Researcher: The target is a DUF2470 domain-containing protein from Actinomycetota: MSTPFTPEVVNAIKRHMNDDHSDDALLICKGLGGQPEATGATTTGVDAEAIEFAAVVGGRDVAVRVPWSTTLTERAQVRREVVRLYQEACAALGVPARGEH

The starting antibody Fv, numbered sequentially along each chain, is: VH: EVQLVQSGAEVKKPGESLKISCKGSGYTFTDFKIGWVRQMPGKGLEWMGDIKPSDSSTTYSEKFKVQVTISADKSISTAYLQWSSLKASDTAMYYCARRVYSFSSDLDYVLDYWGQGTLVTVSS VL: DIVMTQTPLSLSVTPGQPASISCRSSQSLVEDEFGILLHWYLQKPGQSPQLLIYKVSNRYSGVPDRFSGSGSGTDFTLKISRVEAEDVGVYYCSQASQLPFTFGQGTKVEIK

Predicted starting complex, target first:
Amino acid sequence: MSTPFTPEVVNAIKRHMNDDHSDDALLICKGLGGQPEATGATTTGVDAEAIEFAAVVGGRDVAVRVPWSTTLTERAQVRREVVRLYQEACAALGVPARGEH
Amino acid sequence: EVQLVQSGAEVKKPGESLKISCKGSGYTFTDFKIGWVRQMPGKGLEWMGDIKPSDSSTTYSEKFKVQVTISADKSISTAYLQWSSLKASDTAMYYCARRVYSFSSDLDYVLDYWGQGTLVTVSS
Amino acid sequence: DIVMTQTPLSLSVTPGQPASISCRSSQSLVEDEFGILLHWYLQKPGQSPQLLIYKVSNRYSGVPDRFSGSGSGTDFTLKISRVEAEDVGVYYCSQASQLPFTFGQGTKVEIK
Repeated sequence: MSTPFTPEVVNAIKRHMNDDHSDDALLICKGLGGQPEATGATTTGVDAEAIEFAAVVGGRDVAVRVPWSTTLTERAQVRREVVRLYQEACAALGVPARGEH
Repeated sequence: EVQLVQSGAEVKKPGESLKISCKGSGYTFTDFKIGWVRQMPGKGLEWMGDIKPSDSSTTYSEKFKVQVTISADKSISTAYLQWSSLKASDTAMYYCARRVYSFSSDLDYVLDYWGQGTLVTVSS
Repeated sequence: DIVMTQTPLSLSVTPGQPASISCRSSQSLVEDEFGILLHWYLQKPGQSPQLLIYKVSNRYSGVPDRFSGSGSGTDFTLKISRVEAEDVGVYYCSQASQLPFTFGQGTKVEIK
């Protein structure tokens, strides 16, 4: 019954992603989420297997689910995995990662 | 070296407009937010709001959202705080501060560098 | 809004003696994968505020190890193990757990 993703934790992650990192979420959707034409992204969910977004494509929301590299058992893994996804997305798109150059 | 340099002190009358500036240097301006913090004479610090210069999106404290406008010009690495009609109660020191918002930084959500402050005096 | 309440508001300390500043939040500051977003700033006389401690207990670069932070939930503490003349100023706690970000009212530390 251990679940590191209580509603409180999930809501905190969504707030952090949507308040400050929506442009990073957009890059993840474009580079890893199969939505290269997306113009916006909102984080809609997090669980032990994946992070979920609503990507804006052609004025409509498209659901995007990007799996983690492993099943997550700890809260600290979410930050590390989001950083990994962001960096992989930047590499896939050929753009420099923010604050790394 | 990271620097935030603010425009000089202002002495104004009630009802006048004012726009003060905060110029960032020594870092990639669009990689960080710029926040504004008020300090009334003899009082503490109040977060007013911030701006993401890359897309000009703003967040305001409810207390300040109808009183000021926060803006930025990323082409010259400058953020602004603006009043359309000053009141005597706007007399204060105003600081800009760089706000970290990078996932890869342990300092996410902190104000790591501060400008020198702009004293705004609104009287009589 | 989360109200941050500091005690004491003023502290007069003999050089070399310890000092302790309390910060209480009106709501529990939720720990998530980014930590507890409770920070401490120091405003020395005539200067801008500067970051001292971030996420409860982490010293910012260049901050001496005589400064330490602790706490959880609603109760947080900044300690100075041996106060020095350069430590005078006003100490502010702040929370960035939810908008609007808020500061405590400040604690003025003086040498007596």

Modeller: All the structures and outcomes here are computed predictions of the interface, not measurements.

Researcher: Does heavy S104->P give the target a stronger partner than the starting design?

Modeller: No, an equivalent one is predicted, so the start remains our reference. In CDR-H3, serine only grazes target R79, V83 and E100, and proline only grazes target R79, Q87 and R98. Nearby, heavy F103 gains contact with target Y86, while heavy D108 loses its hydrogen bond to target H21.

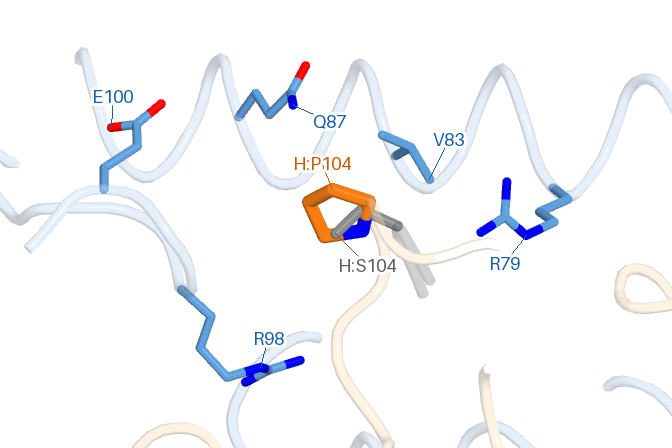
Heavy S104->P, with the old side chain in gray, the new one in orange, and target R79, V83, Q87, R98 and E100 in blue. In every panel, a dashed line is a polar contact in that particular model; a bond that most other predictions lack is treated as absent in the text.

Researcher: Compared with the reference, does the heavy F103->L mutant have improved binding?

Modeller: Yes, predicted binding improves, and this becomes the reference. The CDR-H3 phenylalanine rests against target M17, H21, D24 and V82. Leucine keeps those neighbours and adds target Y86, though a backbone hydrogen bond to target R79 goes. Heavy Y109 also shifts its hydrogen bonding to the backbone of target H16 and D20. A smaller, branched hydrophobic side chain may fit better among these helical residues.

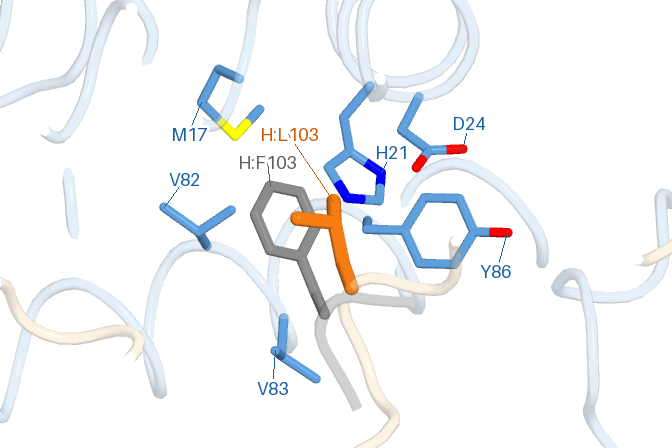
Heavy F103->L among target M17, H21, D24, V82 and Y86.

Researcher: What does heavy L103->D do to binding?

Modeller: It greatly weakens predicted binding, so leucine stays. The mutant cannot be placed reliably on the target. Aspartate presumably gives up the hydrophobic contact with target M17, V82 and Y86 while bringing a negative charge close to target D24.

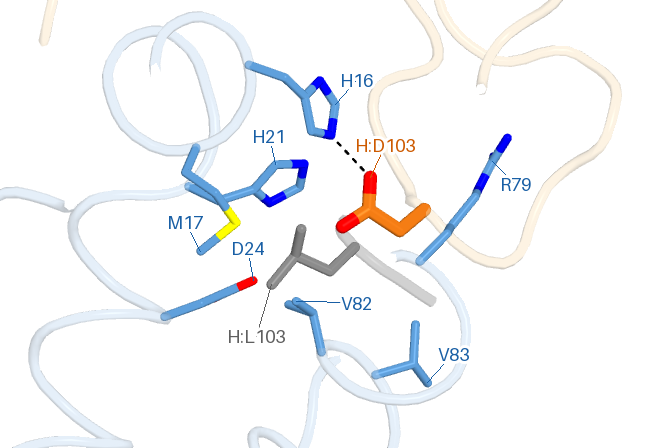
Heavy L103->D with target M17, H21, D24 and V82.

Researcher: Should I expect heavy S104->L to boost binding?

Modeller: Yes, a boost is predicted, and the swap is carried forward. In the current reference, serine touches target V83 and hydrogen-bonds to target E100. Leucine instead lies against target Y86, Q87 and E100, and light D32 gains packing against target H16. Leucine probably covers surface that serine and proline are too short to reach, outweighing the lost hydrogen bond.

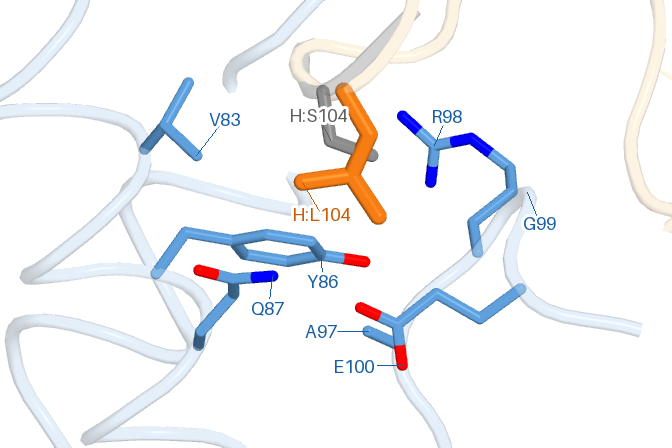
Heavy S104->L beside target V83, Y86, Q87 and E100.

Researcher: Does heavy K52->E make a stronger partner for the target?

Modeller: No, a far weaker one is predicted, and the reference stands. This CDR-H2 lysine forms a salt bridge with target D23. No trustworthy arrangement emerges for the mutant, but reversing the charge would plausibly turn that attraction into repulsion.

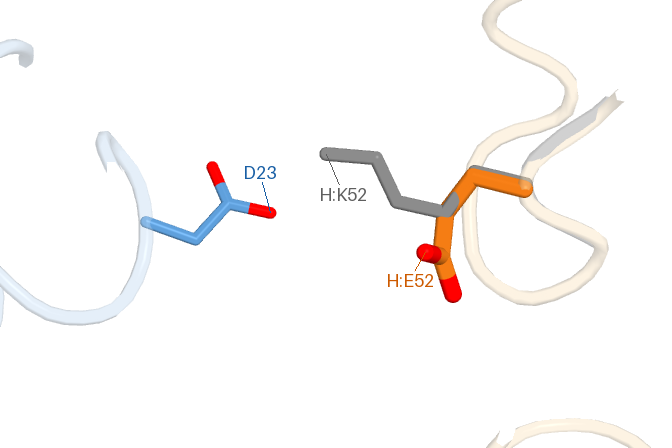
Heavy K52->E, laid onto the earlier design's pose, with target D23.

Researcher: Is binding improved in the heavy L103->N version?

Modeller: No, computed binding declines sharply, so we keep leucine and its contacts with target H21, D24, V82 and Y86. The mutant's placement is too uncertain to read contacts from. Since asparagine is neutral and close to leucine in size, polarity itself seems unwelcome here, even without aspartate's charge.

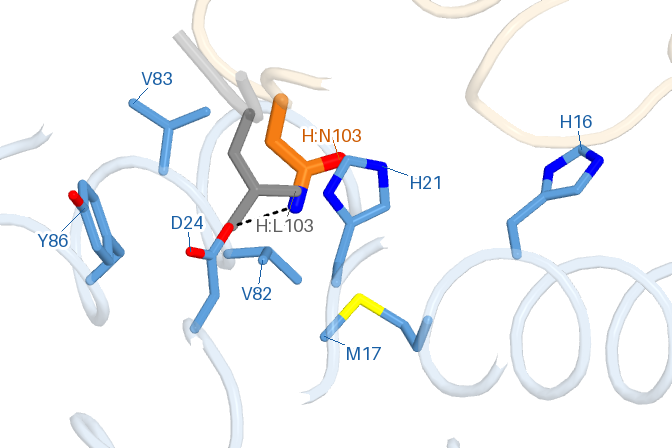
Heavy L103->N among target H21, D24, V82 and Y86.

Researcher: How does heavy D106->F affect binding?

Modeller: It weakens modelled binding and is set aside. This CDR-H3 aspartate makes a salt bridge with target R79. Phenylalanine still leans on that arginine, but packing apparently cannot replace the charge pairing. Light Q98 also loses contact with target R15.

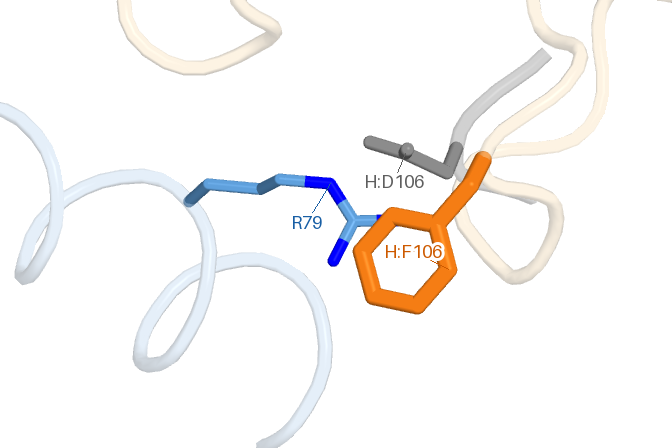
Heavy D106->F next to target R79.

Researcher: Should I expect a boost from heavy K52->H?

Modeller: No, expect a decline, so lysine stays. The salt bridge to target D23 gives way to a glancing contact. Histidine is shorter and mostly uncharged, which may explain why it does worse than lysine, yet costs less than the negatively charged glutamate.

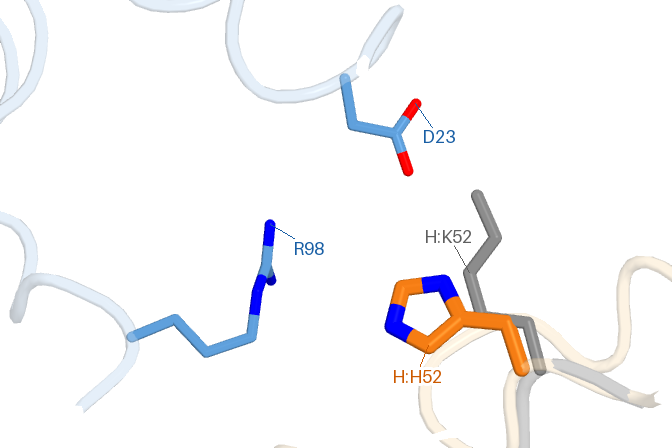
Heavy K52->H with target D23 and R98.

Researcher: Does light F34->H give the target a stronger partner?

Modeller: No, an equivalent one in the predictions, leaving the reference unchanged. Either ring at this CDR-L1 position sits against target H16 and R79. Histidine adds a hydrogen bond to that arginine without a clear benefit, so the shared packing may be what matters.

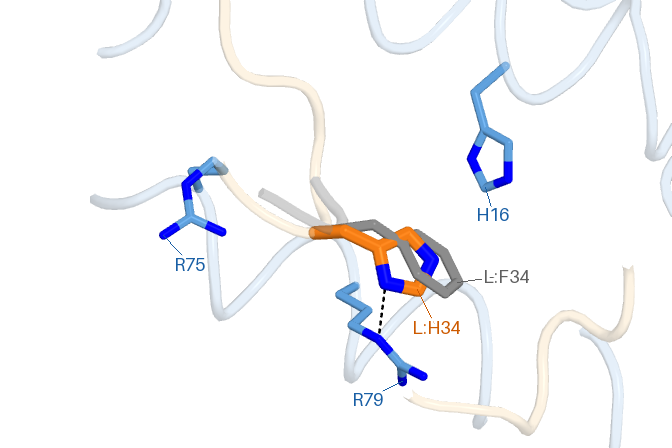
Light F34->H near target H16, R75 and R79.

Researcher: Compared with the reference, does light E31->S improve binding?

Modeller: No, predicted binding is on a par, and glutamate stays. In CDR-L1, it meets target R75 through packing, a salt bridge and a backbone hydrogen bond, whereas serine merely brushes target V9 and A12. The contacts don't explain why that loss costs so little.

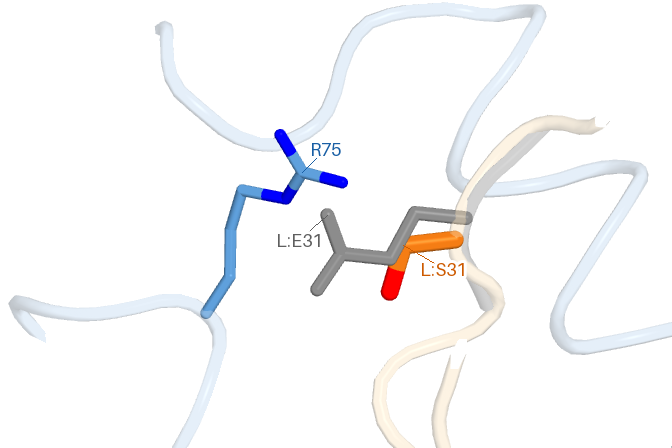
Light E31->S beside target R75.

Researcher: What does heavy Y101->E do to binding?

Modeller: It severely weakens predicted binding, so the reference holds. This CDR-H3 tyrosine lies against target D20 and R98, with a backbone hydrogen bond to the latter. The mutant has no dependable bound structure. Losing the ring and placing an acid near target D20 could both contribute.

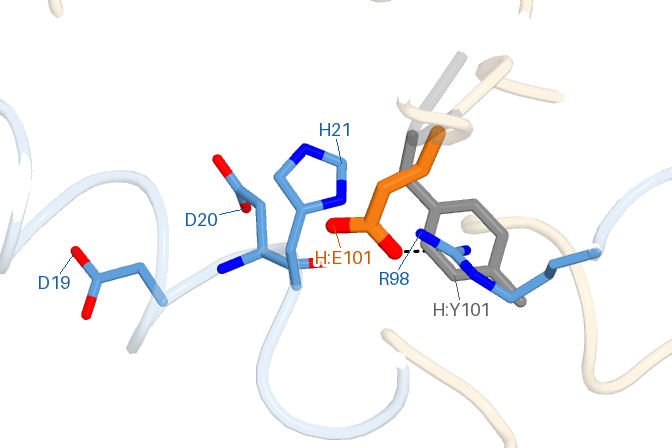
Heavy Y101->E with target D19, D20, H21 and R98.

Researcher: Should I expect heavy Y109->R to boost binding?

Modeller: Yes, a large boost is predicted, and this mutant becomes the reference. The CDR-H3 tyrosine contacts target H16 and D20 and hydrogen-bonds to the backbone of that histidine. Arginine still rests on target H16 but forms salt bridges with target D19 and D20, so its positive charge probably suits this acidic patch. Elsewhere, heavy L104 gains a backbone hydrogen bond to target R79, light V30 reaches target V9, and light E33 reaches target M17.

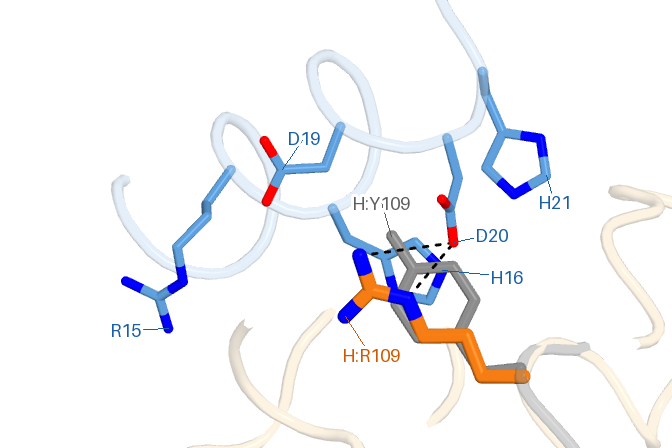
Heavy Y109->R near target H16, D19 and D20.

Researcher: Does light E33->L make a stronger partner than this reference?

Modeller: No, it is modelled as equivalent and is not kept. This CDR-L1 glutamate nestles against target I13, H16, M17, V78 and R79. Leucine retains all but the histidine and adds a backbone hydrogen bond to target R75. Meanwhile, heavy F32 loses contact with target E100, and light D32 with target I13.

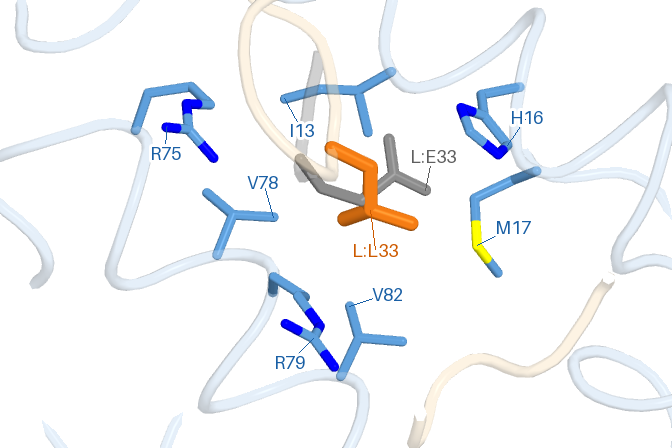
Light E33->L among target I13, H16, M17, R75, V78 and R79.

Researcher: Does the light E33->F version have improved binding?

Modeller: No, computed binding is on a par, so glutamate remains. Phenylalanine touches the same target residues, while heavy F32 and S105 lose contacts at the target's C-terminal end. With glutamate, leucine and phenylalanine faring alike, this position seems to contribute packing rather than charge.

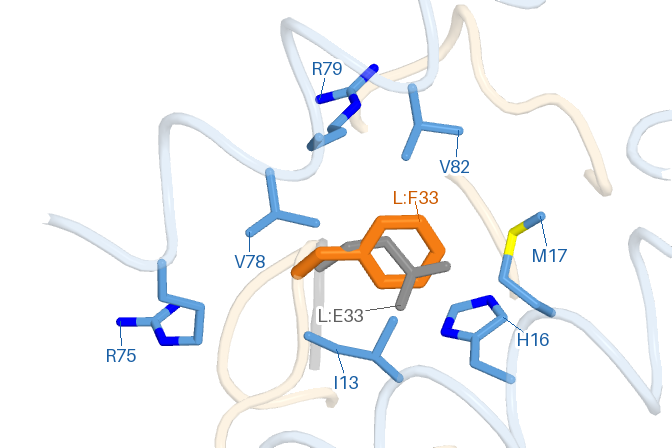
Light E33->F among target I13, H16, M17, V78 and R79.

Researcher: What does heavy F32->L do to binding?

Modeller: Nothing notable; predicted binding holds steady, and the reference is unchanged. This CDR-H1 phenylalanine touches target E100 and H101, and leucine keeps only the latter. Heavy D31 also parts from target R98, and heavy L104 from target Q87, suggesting that these contacts contribute little.

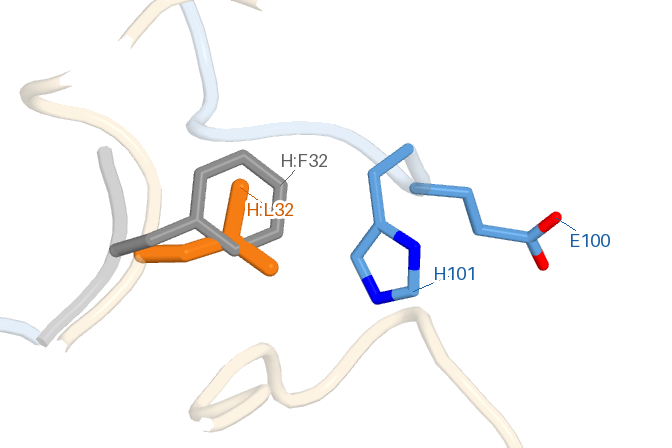
Heavy F32->L beside target E100 and H101.

Researcher: Which design is best overall?

Modeller: The one carrying heavy F103->L/S104->L/Y109->R, which is predicted to bind far better than the start and has a confidently modelled interface: VH: EVQLVQSGAEVKKPGESLKISCKGSGYTFTDFKIGWVRQMPGKGLEWMGDIKPSDSSTTYSEKFKVQVTISADKSISTAYLQWSSLKASDTAMYYCARRVYSLLSDLDRVLDYWGQGTLVTVSS VL: DIVMTQTPLSLSVTPGQPASISCRSSQSLVEDEFGILLHWYLQKPGQSPQLLIYKVSNRYSGVPDRFSGSGSGTDFTLKISRVEAEDVGVYYCSQASQLPFTFGQGTKVEIK

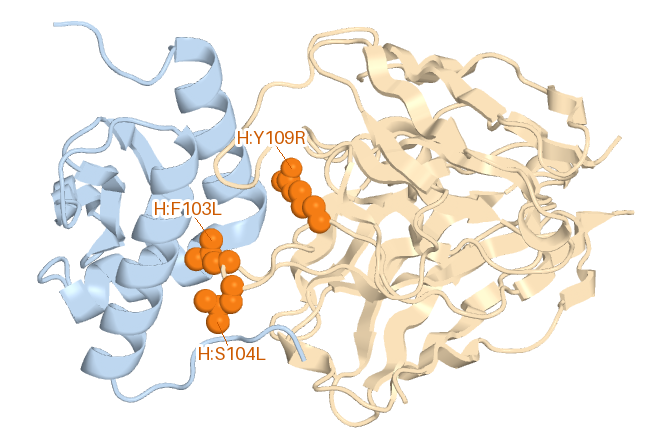
The whole final complex, with the target in pale blue, the binder in pale orange, and the side chains of heavy F103->L/S104->L/Y109->R as orange spheres.

Researcher: What does this target want from a binder?

Modeller: The predictions favor positive charge facing its acidic helical stretch, with arginine at heavy 109 for target D19 and D20, and lysine at heavy 52 for target D23. Heavy K33 and R99 also pair with target D20, though no swap tests them. Opposite target R79, aspartate is preferred to phenylalanine at heavy 106.

They also favor hydrophobic packing from CDR-H3: leucine at heavy 103 against target H21, V82 and Y86, leucine at heavy 104 against target V83, Y86 and Q87, and tyrosine at heavy 101 against target R98. Light 31, 33 and 34 and heavy 32 tolerate the swaps tried, without gain. Above all, the predictions argue against small polar or acidic side chains at heavy 103, and against acids at heavy 52 or 101, where the target already presents negative charge.